# Antibody Fv against a bacterial antibiotic biosynthesis monooxygenase: substitution log

The target was an antibiotic biosynthesis monooxygenase from Bacteria, and the binder was an antibody Fv, made of one heavy-chain and one light-chain variable domain. Structures and outcomes alike were computed, not measured, so every statement about binding here is a prediction. Residues are numbered sequentially along each chain.

Target: MTESSPSSHRVYRLDKFIVPIGVREEFLAKVKSAHQLLRNQPGFIQDFLLEQPLPDETVQIATLVEWQDQQSIDNARNAVMAAHKSSGFNAQAFTERLGIKVEMGSYQPIAM

Starting design: VH: QVQLQQSGAELVRPGTSVKISCKASGYDFRRSEMGWVKQRPGHGLEWIGDIYPGKGEINYNEKFKGKATLTADTSSSTAYMQLSSLTSEDSAVYFCATEKNLESYWGQGTTLTVSS VL: DIQMTQSSSSFSVSLGDRTTITCKASEDVYGDLAWFQQKPGNAPRLLISGASSLATGVPSRFSGSGSGKDYTLSITSLQTEDVATYYCQQNFGATATFGGGTKLEIK

A model of the two together, with the target as the first chain:
Amino acid sequence: MTESSPSSHRVYRLDKFIVPIGVREEFLAKVKSAHQLLRNQPGFIQDFLLEQPLPDETVQIATLVEWQDQQSIDNARNAVMAAHKSSGFNAQAFTERLGIKVEMGSYQPIAM
Amino acid sequence: QVQLQQSGAELVRPGTSVKISCKASGYDFRRSEMGWVKQRPGHGLEWIGDIYPGKGEINYNEKFKGKATLTADTSSSTAYMQLSSLTSEDSAVYFCATEKNLESYWGQGTTLTVSS
Amino acid sequence: DIQMTQSSSSFSVSLGDRTTITCKASEDVYGDLAWFQQKPGNAPRLLISGASSLATGVPSRFSGSGSGKDYTLSITSLQTEDVATYYCQQNFGATATFGGGTKLEIK
């Protein structure tokens, strides 16, 4: 299908977070506002915010974002970094303060 | 190009309900949040809520819970806001708005007049 | 519930001047702060998102800065088309709140 041919250049960002239940709402507040910014970026396709319970009063939160191409996700990352620098927001300090463990990754599609 | 076309002005009585529409074109309606904003003369802007039509995700300003109901019809690319139990304080201009590609797009506004 | 305060409701400025408009949040909004412009008779227009990111088509004489609870919109070299009311909006989390607005008038 001609409209689907660009999908071979799609890039997927999948991040996983292990979040203590007591800070779940504060973490999700920042994630949701961050996704509002991402949804506005050129080349954004779609996103998913997912959760599963874990033992020991924790939850796993996963965020998955589909981007048109590598340039789009690079531009979005730069826009987020510039906004954080200007506002003084430190994402690493934020997740460390909340006791959140982070695993980040970018993925290419596998042809089916 | 992106366009948001709202339904026309409404003159209604207290205690009734009204449904305002916002028809979108020029972008993928399912993949962009549609927000609603109230503006009364002399009171500035108030965020009512937003809806993400592709997933049916809805967020409300607490002040408007029970007053406003947001829905969307993806087959017609149309967002709706219903306002219930109308009073004179609901008299305002109501805007729909979306953001896409680092730009905002707003409807023309719908004037609601609630008079007894 | 996060409140946004714009302490000046209006003020007069001369053409060509530098102007700043301030906005204070009741809680840290982590840079999730937007600025909107509304001219008489028109819908609002996004100027700045994420505290400092300029929206498409917005002149570079507009800039945003700030962190924590305190945010600023700057307009350099004020022009006649900049006569408007300016609103800040926090969008931290799933909800949003506008400030009360600041109206700029020409002296």
């Amino acid at each position: 299908m001609t409209e689907s041919s660009p999908s071979s250049h799609r890039v997927y960002r999948l991040d996983k977070f292990i979040v203590p239940i007591g800070v779940r709402e504060e973490f999700l507040a920042k994630v949701k506002s961050a996704h509002q910014l991402l949804r506005n970026q050129p080349g954004f396709i779609q996103d998913f915010l997912l959760e599963q319970p874990l033992p020991d009063e924790t939850v796993q939160i996963a965020t998955l974002v589909e981007w048109q191409d590598q340039q789009s996700i690079d531009n979005a990352r730069n826009a987020v970094m510039a906004a954080h620098k200007s506002s003084g927001f430190n994402a690493q300090a934020f997740t460390e303060r909340l006791g959140i463990k982070v695993e980040m990754g970018s993925y290419q599609p596998i042809a089916m | 190009q992106v366009q948001l076309q709202q339904s026309g002005a409404e003159l209604v009585r207290p205690g009734t309900s009204v449904k305002i529409s916002c028809k979108a074109s020029g972008y993928d309606f399912r993949r962009s949040e549609m927000g609603w904003v109230k503006q009364r003369p002399g009171h500035g802007l108030e965020w009512i809520g937003d809806i993400y039509p592709g997933k049916g995700e809805i967020n409300y300003n607490e002040k408007f819970k029970g007053k406003a109901t947001l829905t969307a019809d993806t087959s017609s690319s149309t967002a709706y806001m219903q306002l219930s139990s109308l009073t004179s304080e609901d008299s305002a201009v109501y805007f729909c708005a979306t953001e896409k590609n680092l730009e905002s797009y707003w409807g023309q506004g719908t004037t609601l007049t609630v008079s007894s | 519930d996060i409140q946004m305060t714009q302490s000046s409701s209006s003020f007069s400025v001369s053409l060509g001047d530098r102007t700043t408009i301030t906005c204070k949040a009741s809680e840290d909004v982590y840079g999730d702060l937007a600025w909107f412009q509304q001219k008489p008779g028109n819908a609002p227009r996004l100027l700045i998102s994420g505290a400092s990111s300029l929206a498409t088509g917005v002149p570079s004489r507009f800039s945003g800065s700030g962190s924590g609870k305190d945010y600023t919109l700057s307009i350099t070299s004020l022009q006649t088309e900049d006569v408007a009311t300016y609103y800040c909006q926090q969008n931290f989390g799933a909800t949003a709140t506008f400030g009360g607005g600041t109206k700029l008038e020409i002296k």

The modelled site was mostly helical, with many positive charges: the target's Lys30, Lys32, Arg39 and Arg97 all lay in it. The heavy chain sat over the stretch from Gln36 to Phe48. There, Glu33 and Glu57 formed salt bridges with the target's Arg39, Tyr52 packed against the same arginine, and Lys55 paired with the target's Asp47. The CDR-H3 loop hydrogen-bonded to the target's Asn40 through its backbone. The light chain covered Ala29 to Ser33 and the helix from Ser86 to Arg97, mainly through Tyr30, Asp32, Ser52, Phe92 and Gly93.

Each step below made one substitution in the reference, meaning the best design so far. The starting design was the first reference.

## 1. Heavy-chain E57Q

The E57Q variant should bind the target less tightly than the reference, by a plain margin. Glu57, in CDR-H2, had formed a salt bridge with the target's Arg39. The model did not place Gln57 reliably, so its new contacts are unknown. Glutamine is similar in size but uncharged, so loss of the charge pairing probably explains the drop. The reference stayed as it was.

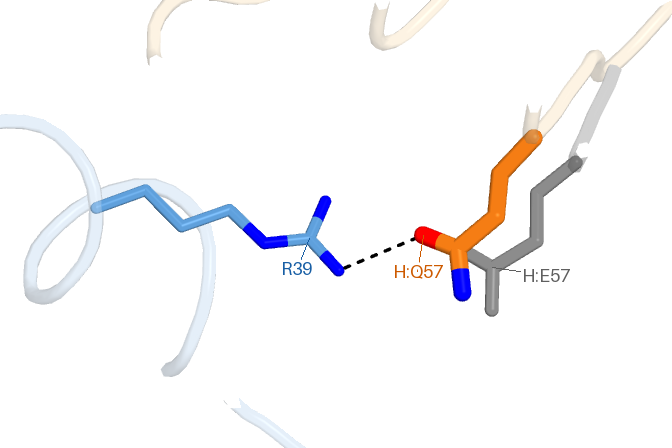
Close-up of heavy-chain E57Q near the target's Arg39, with the old side chain in gray, the new one in orange and the target in blue. In every panel, a dashed line is a polar contact in that particular model; the text follows the consensus of the predictions, so the two can differ.

## 2. Light-chain F92Y

Introducing F92Y into the binder was predicted to keep its affinity for the target about the same. Phe92, in CDR-L3, packed against the target's Ala29 and Lys30. Tyr92 kept that packing and added a side-chain hydrogen bond to the backbone of the target's Glu26. The ring was preserved, which may be what mattered most, since the extra bond brought no predicted gain. The reference was not replaced.

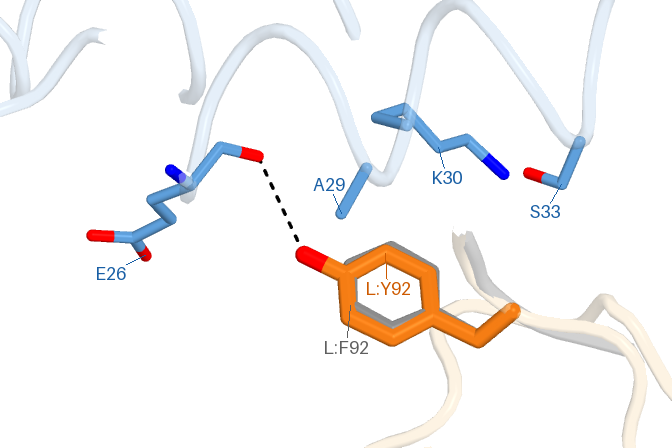
Close-up of light-chain F92Y with the target's Glu26, Ala29, Lys30 and Ser33.

## 3. Light-chain Y30R

Grafting Y30R onto the reference was predicted to loosen its grip on the target, again plainly. Tyr30, in CDR-L1, packed on the target's Lys30, Phe89 and Phe94, and its side chain hydrogen-bonded to Arg97. No dependable placement emerged for Arg30. The likely problem was a positive charge replacing an aromatic ring beside the target's own Lys30 and Arg97. The substitution was dropped.

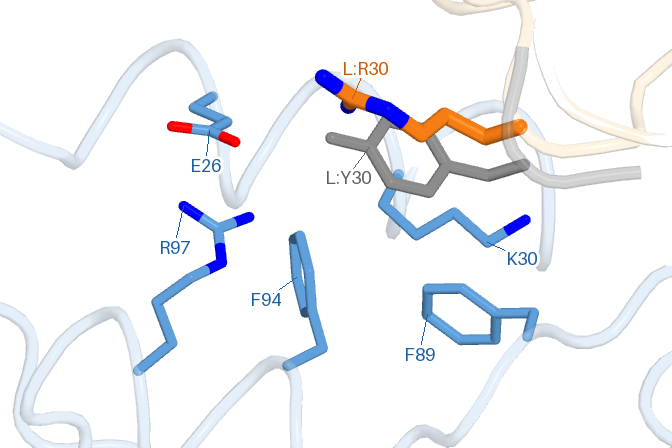
Close-up of light-chain Y30R with the target's Glu26, Lys30, Phe89, Phe94 and Arg97.

## 4. Light-chain G31S

Once G31S was made, the interaction with the target was predicted to be undermined, by a plain margin. Gly31, in CDR-L1, had only grazed the target's Ser87. Ser31 packed against that residue and hydrogen-bonded to its backbone. Elsewhere, heavy-chain Arg31 and light-chain Ser52 and Ser53 gained hydrogen bonds, while heavy-chain Asn101 lost a backbone pairing with the target's Asn40 and light-chain Asp32 lost its packing on Ser33. This mixed balance does not clearly explain the result. The reference kept Gly31.

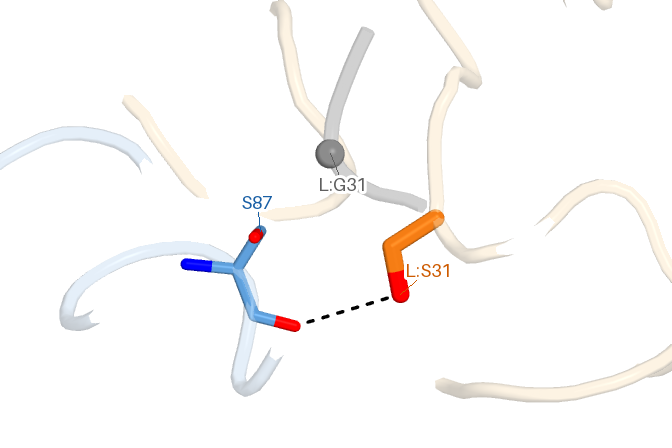
Close-up of light-chain G31S beside the target's Ser87.

## 5. Heavy-chain N101P

The N101P variant should bind the target far less tightly than the reference. Asn101, in CDR-H3, met the target's Asn40 entirely through its backbone, with one bond to that residue's backbone and another to its side chain. The contacts of Pro101 could not be read with confidence. Proline stiffens the backbone and limits its hydrogen bonding, a probable reason for the large loss. The reference was unchanged.

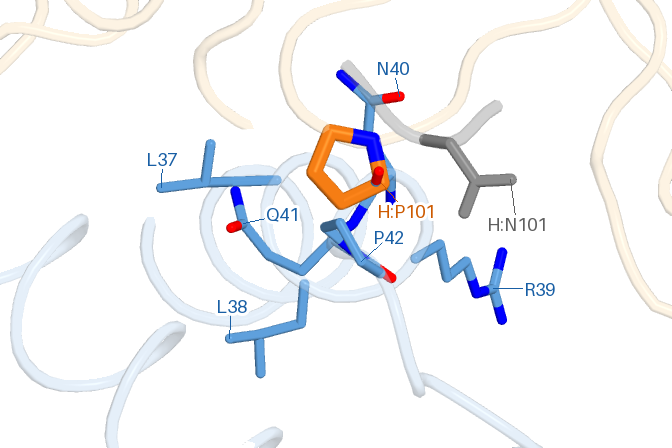
Close-up of heavy-chain N101P, laid onto the earlier design's pose, with the target's Leu37, Leu38, Arg39, Asn40, Gln41 and Pro42.

## 6. Heavy-chain E57Y

Introducing E57Y into the binder was predicted to lower its affinity for the target by a large margin. This step returned to the CDR-H2 glutamate that formed a salt bridge with the target's Arg39. Tyr57 had no trustworthy modelled position. Like glutamine at this site, tyrosine carries no negative charge to pair with the arginine, and its bulk may have made matters worse. Glu57 remained in the reference.

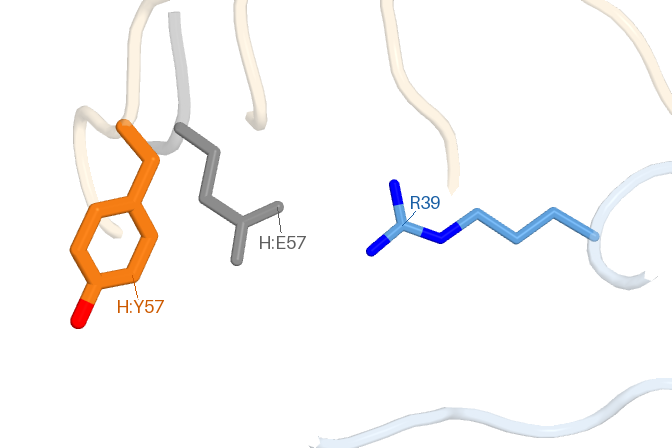
Close-up of heavy-chain E57Y, laid onto the earlier design's pose, beside the target's Arg39.

## 7. Heavy-chain Y52H

Grafting Y52H onto the reference was predicted to loosen its grip on the target greatly. Tyr52, in CDR-H2, packed against the target's Arg39. The model left the placement of His52 uncertain. Histidine has a smaller, more polar ring, so it probably offered the arginine a poorer surface. The substitution was not kept.

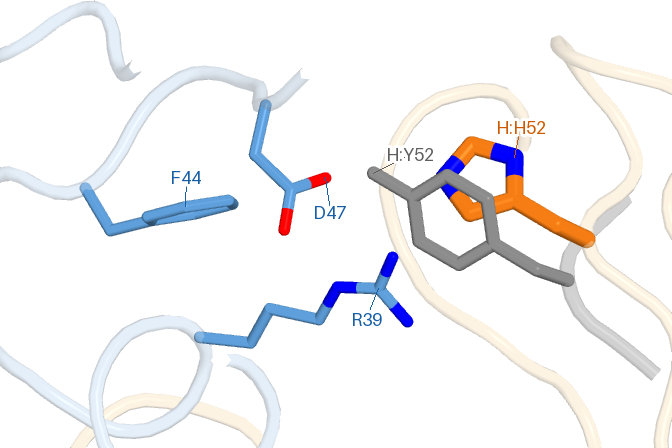
Close-up of heavy-chain Y52H with the target's Arg39, Phe44 and Asp47.

## 8. Heavy-chain R31K

Once R31K was made, the interaction with the target was predicted to be strengthened, by a plain margin. Arg31, in CDR-H1, had made only slight contact with the target's Phe44, Ile45 and Gln46. The Lys31 side chain hydrogen-bonded to the backbone of Phe44, which may account for part of the gain. Light-chain Gly50, Ser52 and Ser53 also gained bonds to the target's Ser86, while heavy-chain Glu33 lost its salt bridge with Arg39. The variant became the new reference.

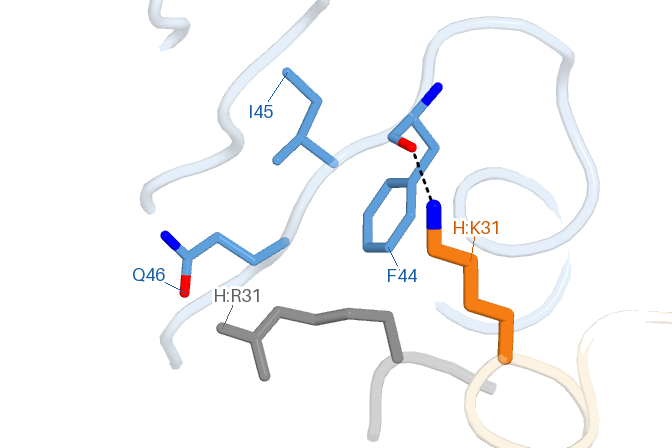
Close-up of heavy-chain R31K with the target's Phe44, Ile45 and Gln46.

## 9. Light-chain D32V

The D32V variant should bind the target far less tightly than the reference. Asp32, in CDR-L1, formed a salt bridge with the target's Lys30 and a hydrogen bond to Ser33. Where Val32 would sit remained unclear. Valine can supply neither the charge nor a side-chain hydrogen bond, which likely left both target residues without their partner. The reference retained Asp32.

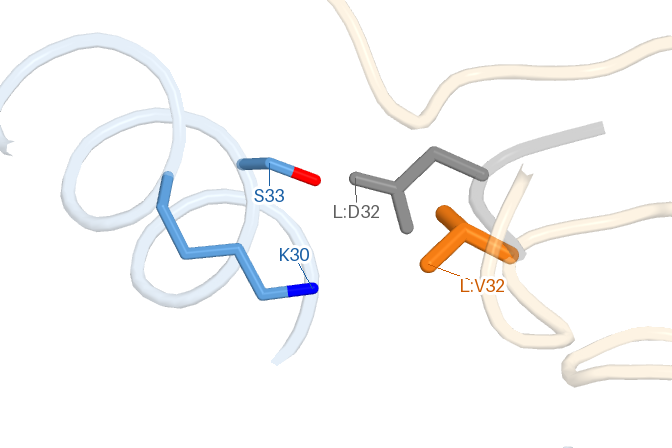
Close-up of light-chain D32V with the target's Lys30 and Ser33.

## 10. Light-chain F92W

Introducing F92W into the binder was predicted to lower its affinity for the target by a large margin. In the reference, Phe92 still packed on the target's Ala29 and Lys30. Trp92 could not be positioned reliably. Tyrosine had been tolerated here, so aromaticity alone was evidently not enough, and tryptophan's greater bulk is the likelier difficulty. Phe92 stayed.

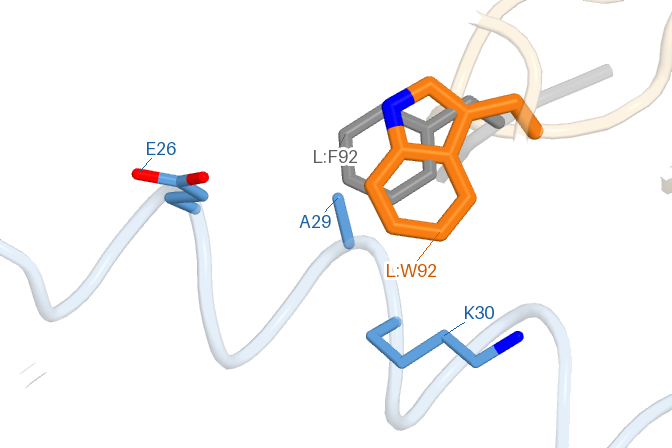
Close-up of light-chain F92W with the target's Glu26, Ala29 and Lys30.

## 11. Light-chain A94F

Grafting A94F onto the reference was predicted to improve its grip on the target greatly. Ala94, in CDR-L3, had little more than brushed the target's Lys32. Phe94 packed against Leu28, Ala29 and Lys32, and its larger nonpolar surface is a plausible source of the gain. In the same model, heavy-chain Glu33 formed a salt bridge with Lys32, and the backbone of light-chain Gly93 hydrogen-bonded to Ser33. This variant became the reference.

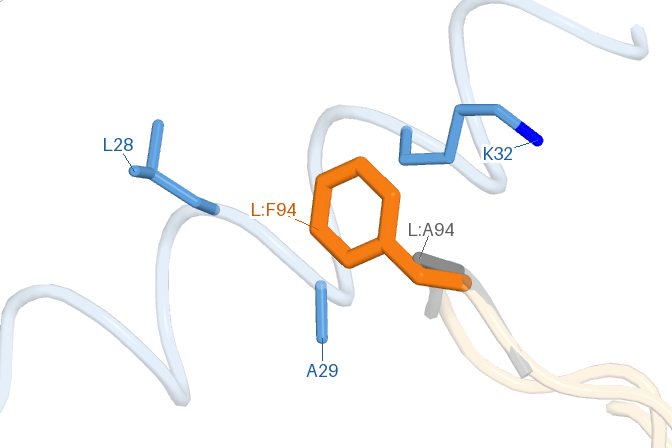
Close-up of light-chain A94F with the target's Leu28, Ala29 and Lys32.

## 12. Heavy-chain K31D

Once K31D was made, the interaction with the target was predicted to be severely undermined. Lys31 had hydrogen-bonded to the backbone of the target's Phe44. Asp31 lost that bond and made only marginal contact with Arg39. Its shorter side chain probably could not replace lysine's reach, and the opposite charge near Arg39 brought no evident benefit. The reference kept Lys31.

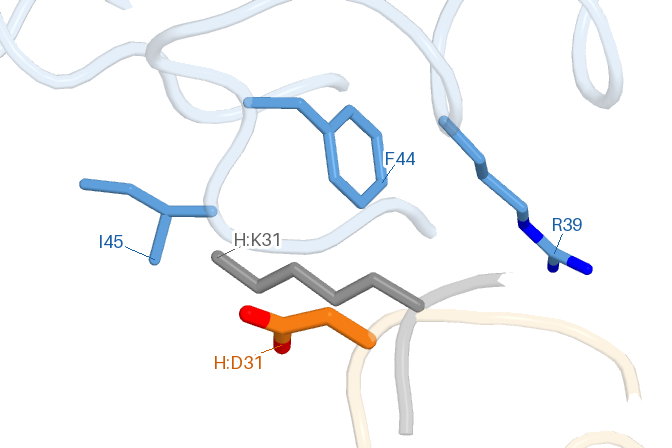
Close-up of heavy-chain K31D with the target's Arg39, Phe44 and Ile45.

## 13. Heavy-chain E33K

The E33K variant should bind the target far less tightly than the reference. Glu33, in CDR-H1, now formed a salt bridge with the target's Lys32, and also packed on and hydrogen-bonded to Gln36. No reliable contacts could be assigned to Lys33. Reversing the charge would set lysine against lysine, so repulsion is a reasonable explanation. The substitution was discarded.

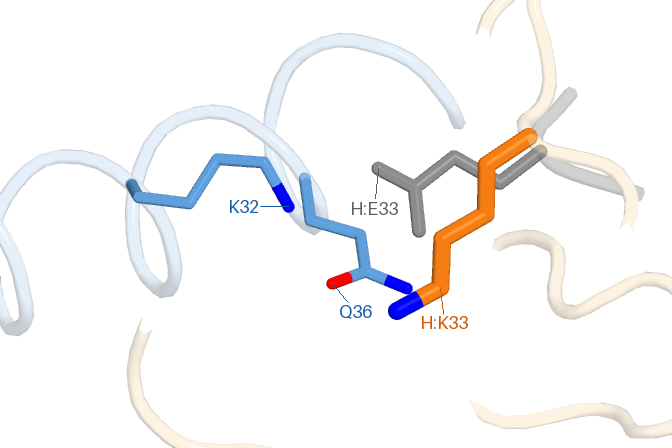
Close-up of heavy-chain E33K, laid onto the earlier design's pose, with the target's Lys32 and Gln36.

## 14. Heavy-chain E33D

Introducing E33D into the binder was predicted to raise its affinity for the target, by a plain margin. Asp33 kept the hydrogen bond to the target's Gln36 but lost the packing there and the salt bridge with Lys32. The negative charge was retained on a shorter side chain, yet the listed contacts became fewer, so they do not explain the improvement. The variant was carried forward as the reference.

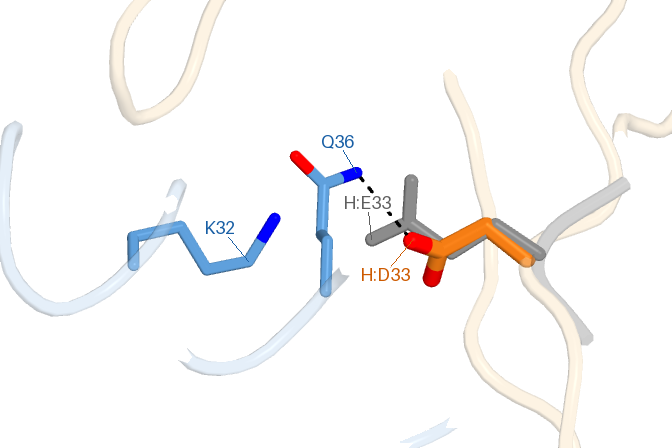
Close-up of heavy-chain E33D with the target's Lys32 and Gln36.

## 15. Light-chain F94V

Grafting F94V onto the reference was predicted to loosen its grip on the target, by a plain margin. Phe94 had packed on Leu28, Ala29 and Lys32, whereas Val94 packed on Lys32 alone. The smaller, nonaromatic side chain probably covered too little of this patch. Phe94 stayed in the reference.

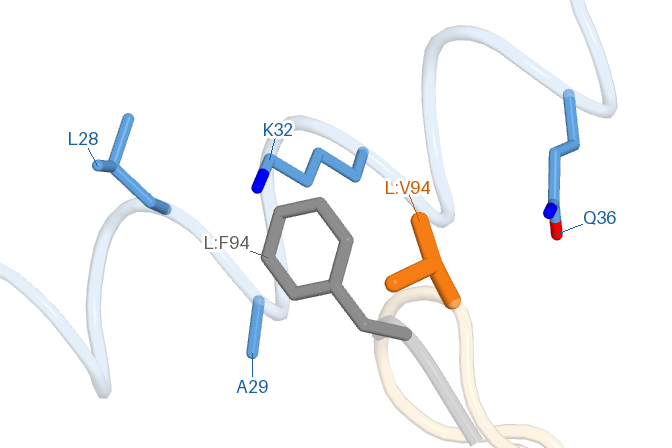
Close-up of light-chain F94V with the target's Leu28, Ala29, Lys32 and Gln36.

## 16. Light-chain G93I

Once G93I was made, the interaction with the target was predicted to be severely undermined. Gly93, in CDR-L3, had used its backbone to hydrogen-bond with the target's Ala29 and Ser33. Ile93 packed on Ala29 but lost both bonds, and light-chain Gly50 and Ser53 lost backbone bonds at Ser86 and Ser87. The bulk of isoleucine probably disturbed a close backbone approach. The reference was left unchanged.

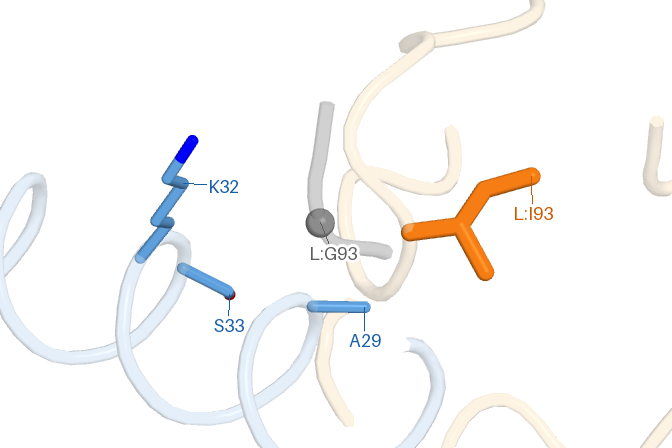
Close-up of light-chain G93I with the target's Ala29, Lys32 and Ser33.

## Final design

The best design overall was the reference from step 14, carrying heavy-chain R31K and E33D and light-chain A94F. It was predicted to bind far more tightly than the starting design, and its modelled interface was confident.

Final design: VH: QVQLQQSGAELVRPGTSVKISCKASGYDFRKSDMGWVKQRPGHGLEWIGDIYPGKGEINYNEKFKGKATLTADTSSSTAYMQLSSLTSEDSAVYFCATEKNLESYWGQGTTLTVSS VL: DIQMTQSSSSFSVSLGDRTTITCKASEDVYGDLAWFQQKPGNAPRLLISGASSLATGVPSRFSGSGSGKDYTLSITSLQTEDVATYYCQQNFGFTATFGGGTKLEIK

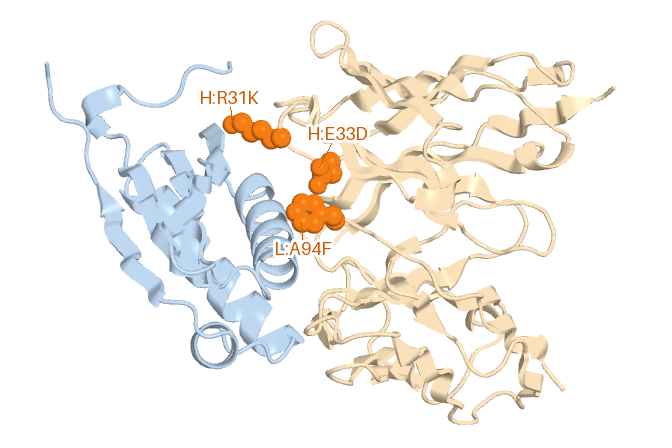
The whole final complex, with the target in pale blue, the binder in pale orange and the side chains that differ from the start as orange spheres.

## What this target wants from a binder

The predictions favor negative charge facing the target's basic helix. Heavy-chain position 57 should stay glutamate to pair with Arg39, and light-chain position 32 should stay aspartate for Lys30 and Ser33. Heavy-chain position 33 also favors an acid, with aspartate ahead of glutamate for reasons the contacts leave open, and lysine should be avoided there. Heavy-chain position 31 favors lysine, which can reach the backbone of Phe44, over arginine or aspartate.

Aromatic side chains suit several positions, but size matters. Light-chain position 94 favors phenylalanine over alanine or valine, to cover Leu28, Ala29 and Lys32. Position 92 accepts phenylalanine or tyrosine but not the bulkier tryptophan. Tyrosine is favored at light-chain position 30 over arginine, and at heavy-chain position 52 over histidine.

Where the backbone does the work, the predictions favor leaving it free: glycine at light-chain position 93 rather than isoleucine, and no proline at heavy-chain position 101. Glycine is also favored over serine at light-chain position 31, though the reason is unclear. That case and E33D carry the same caution: a longer list of contacts did not always mean stronger predicted binding.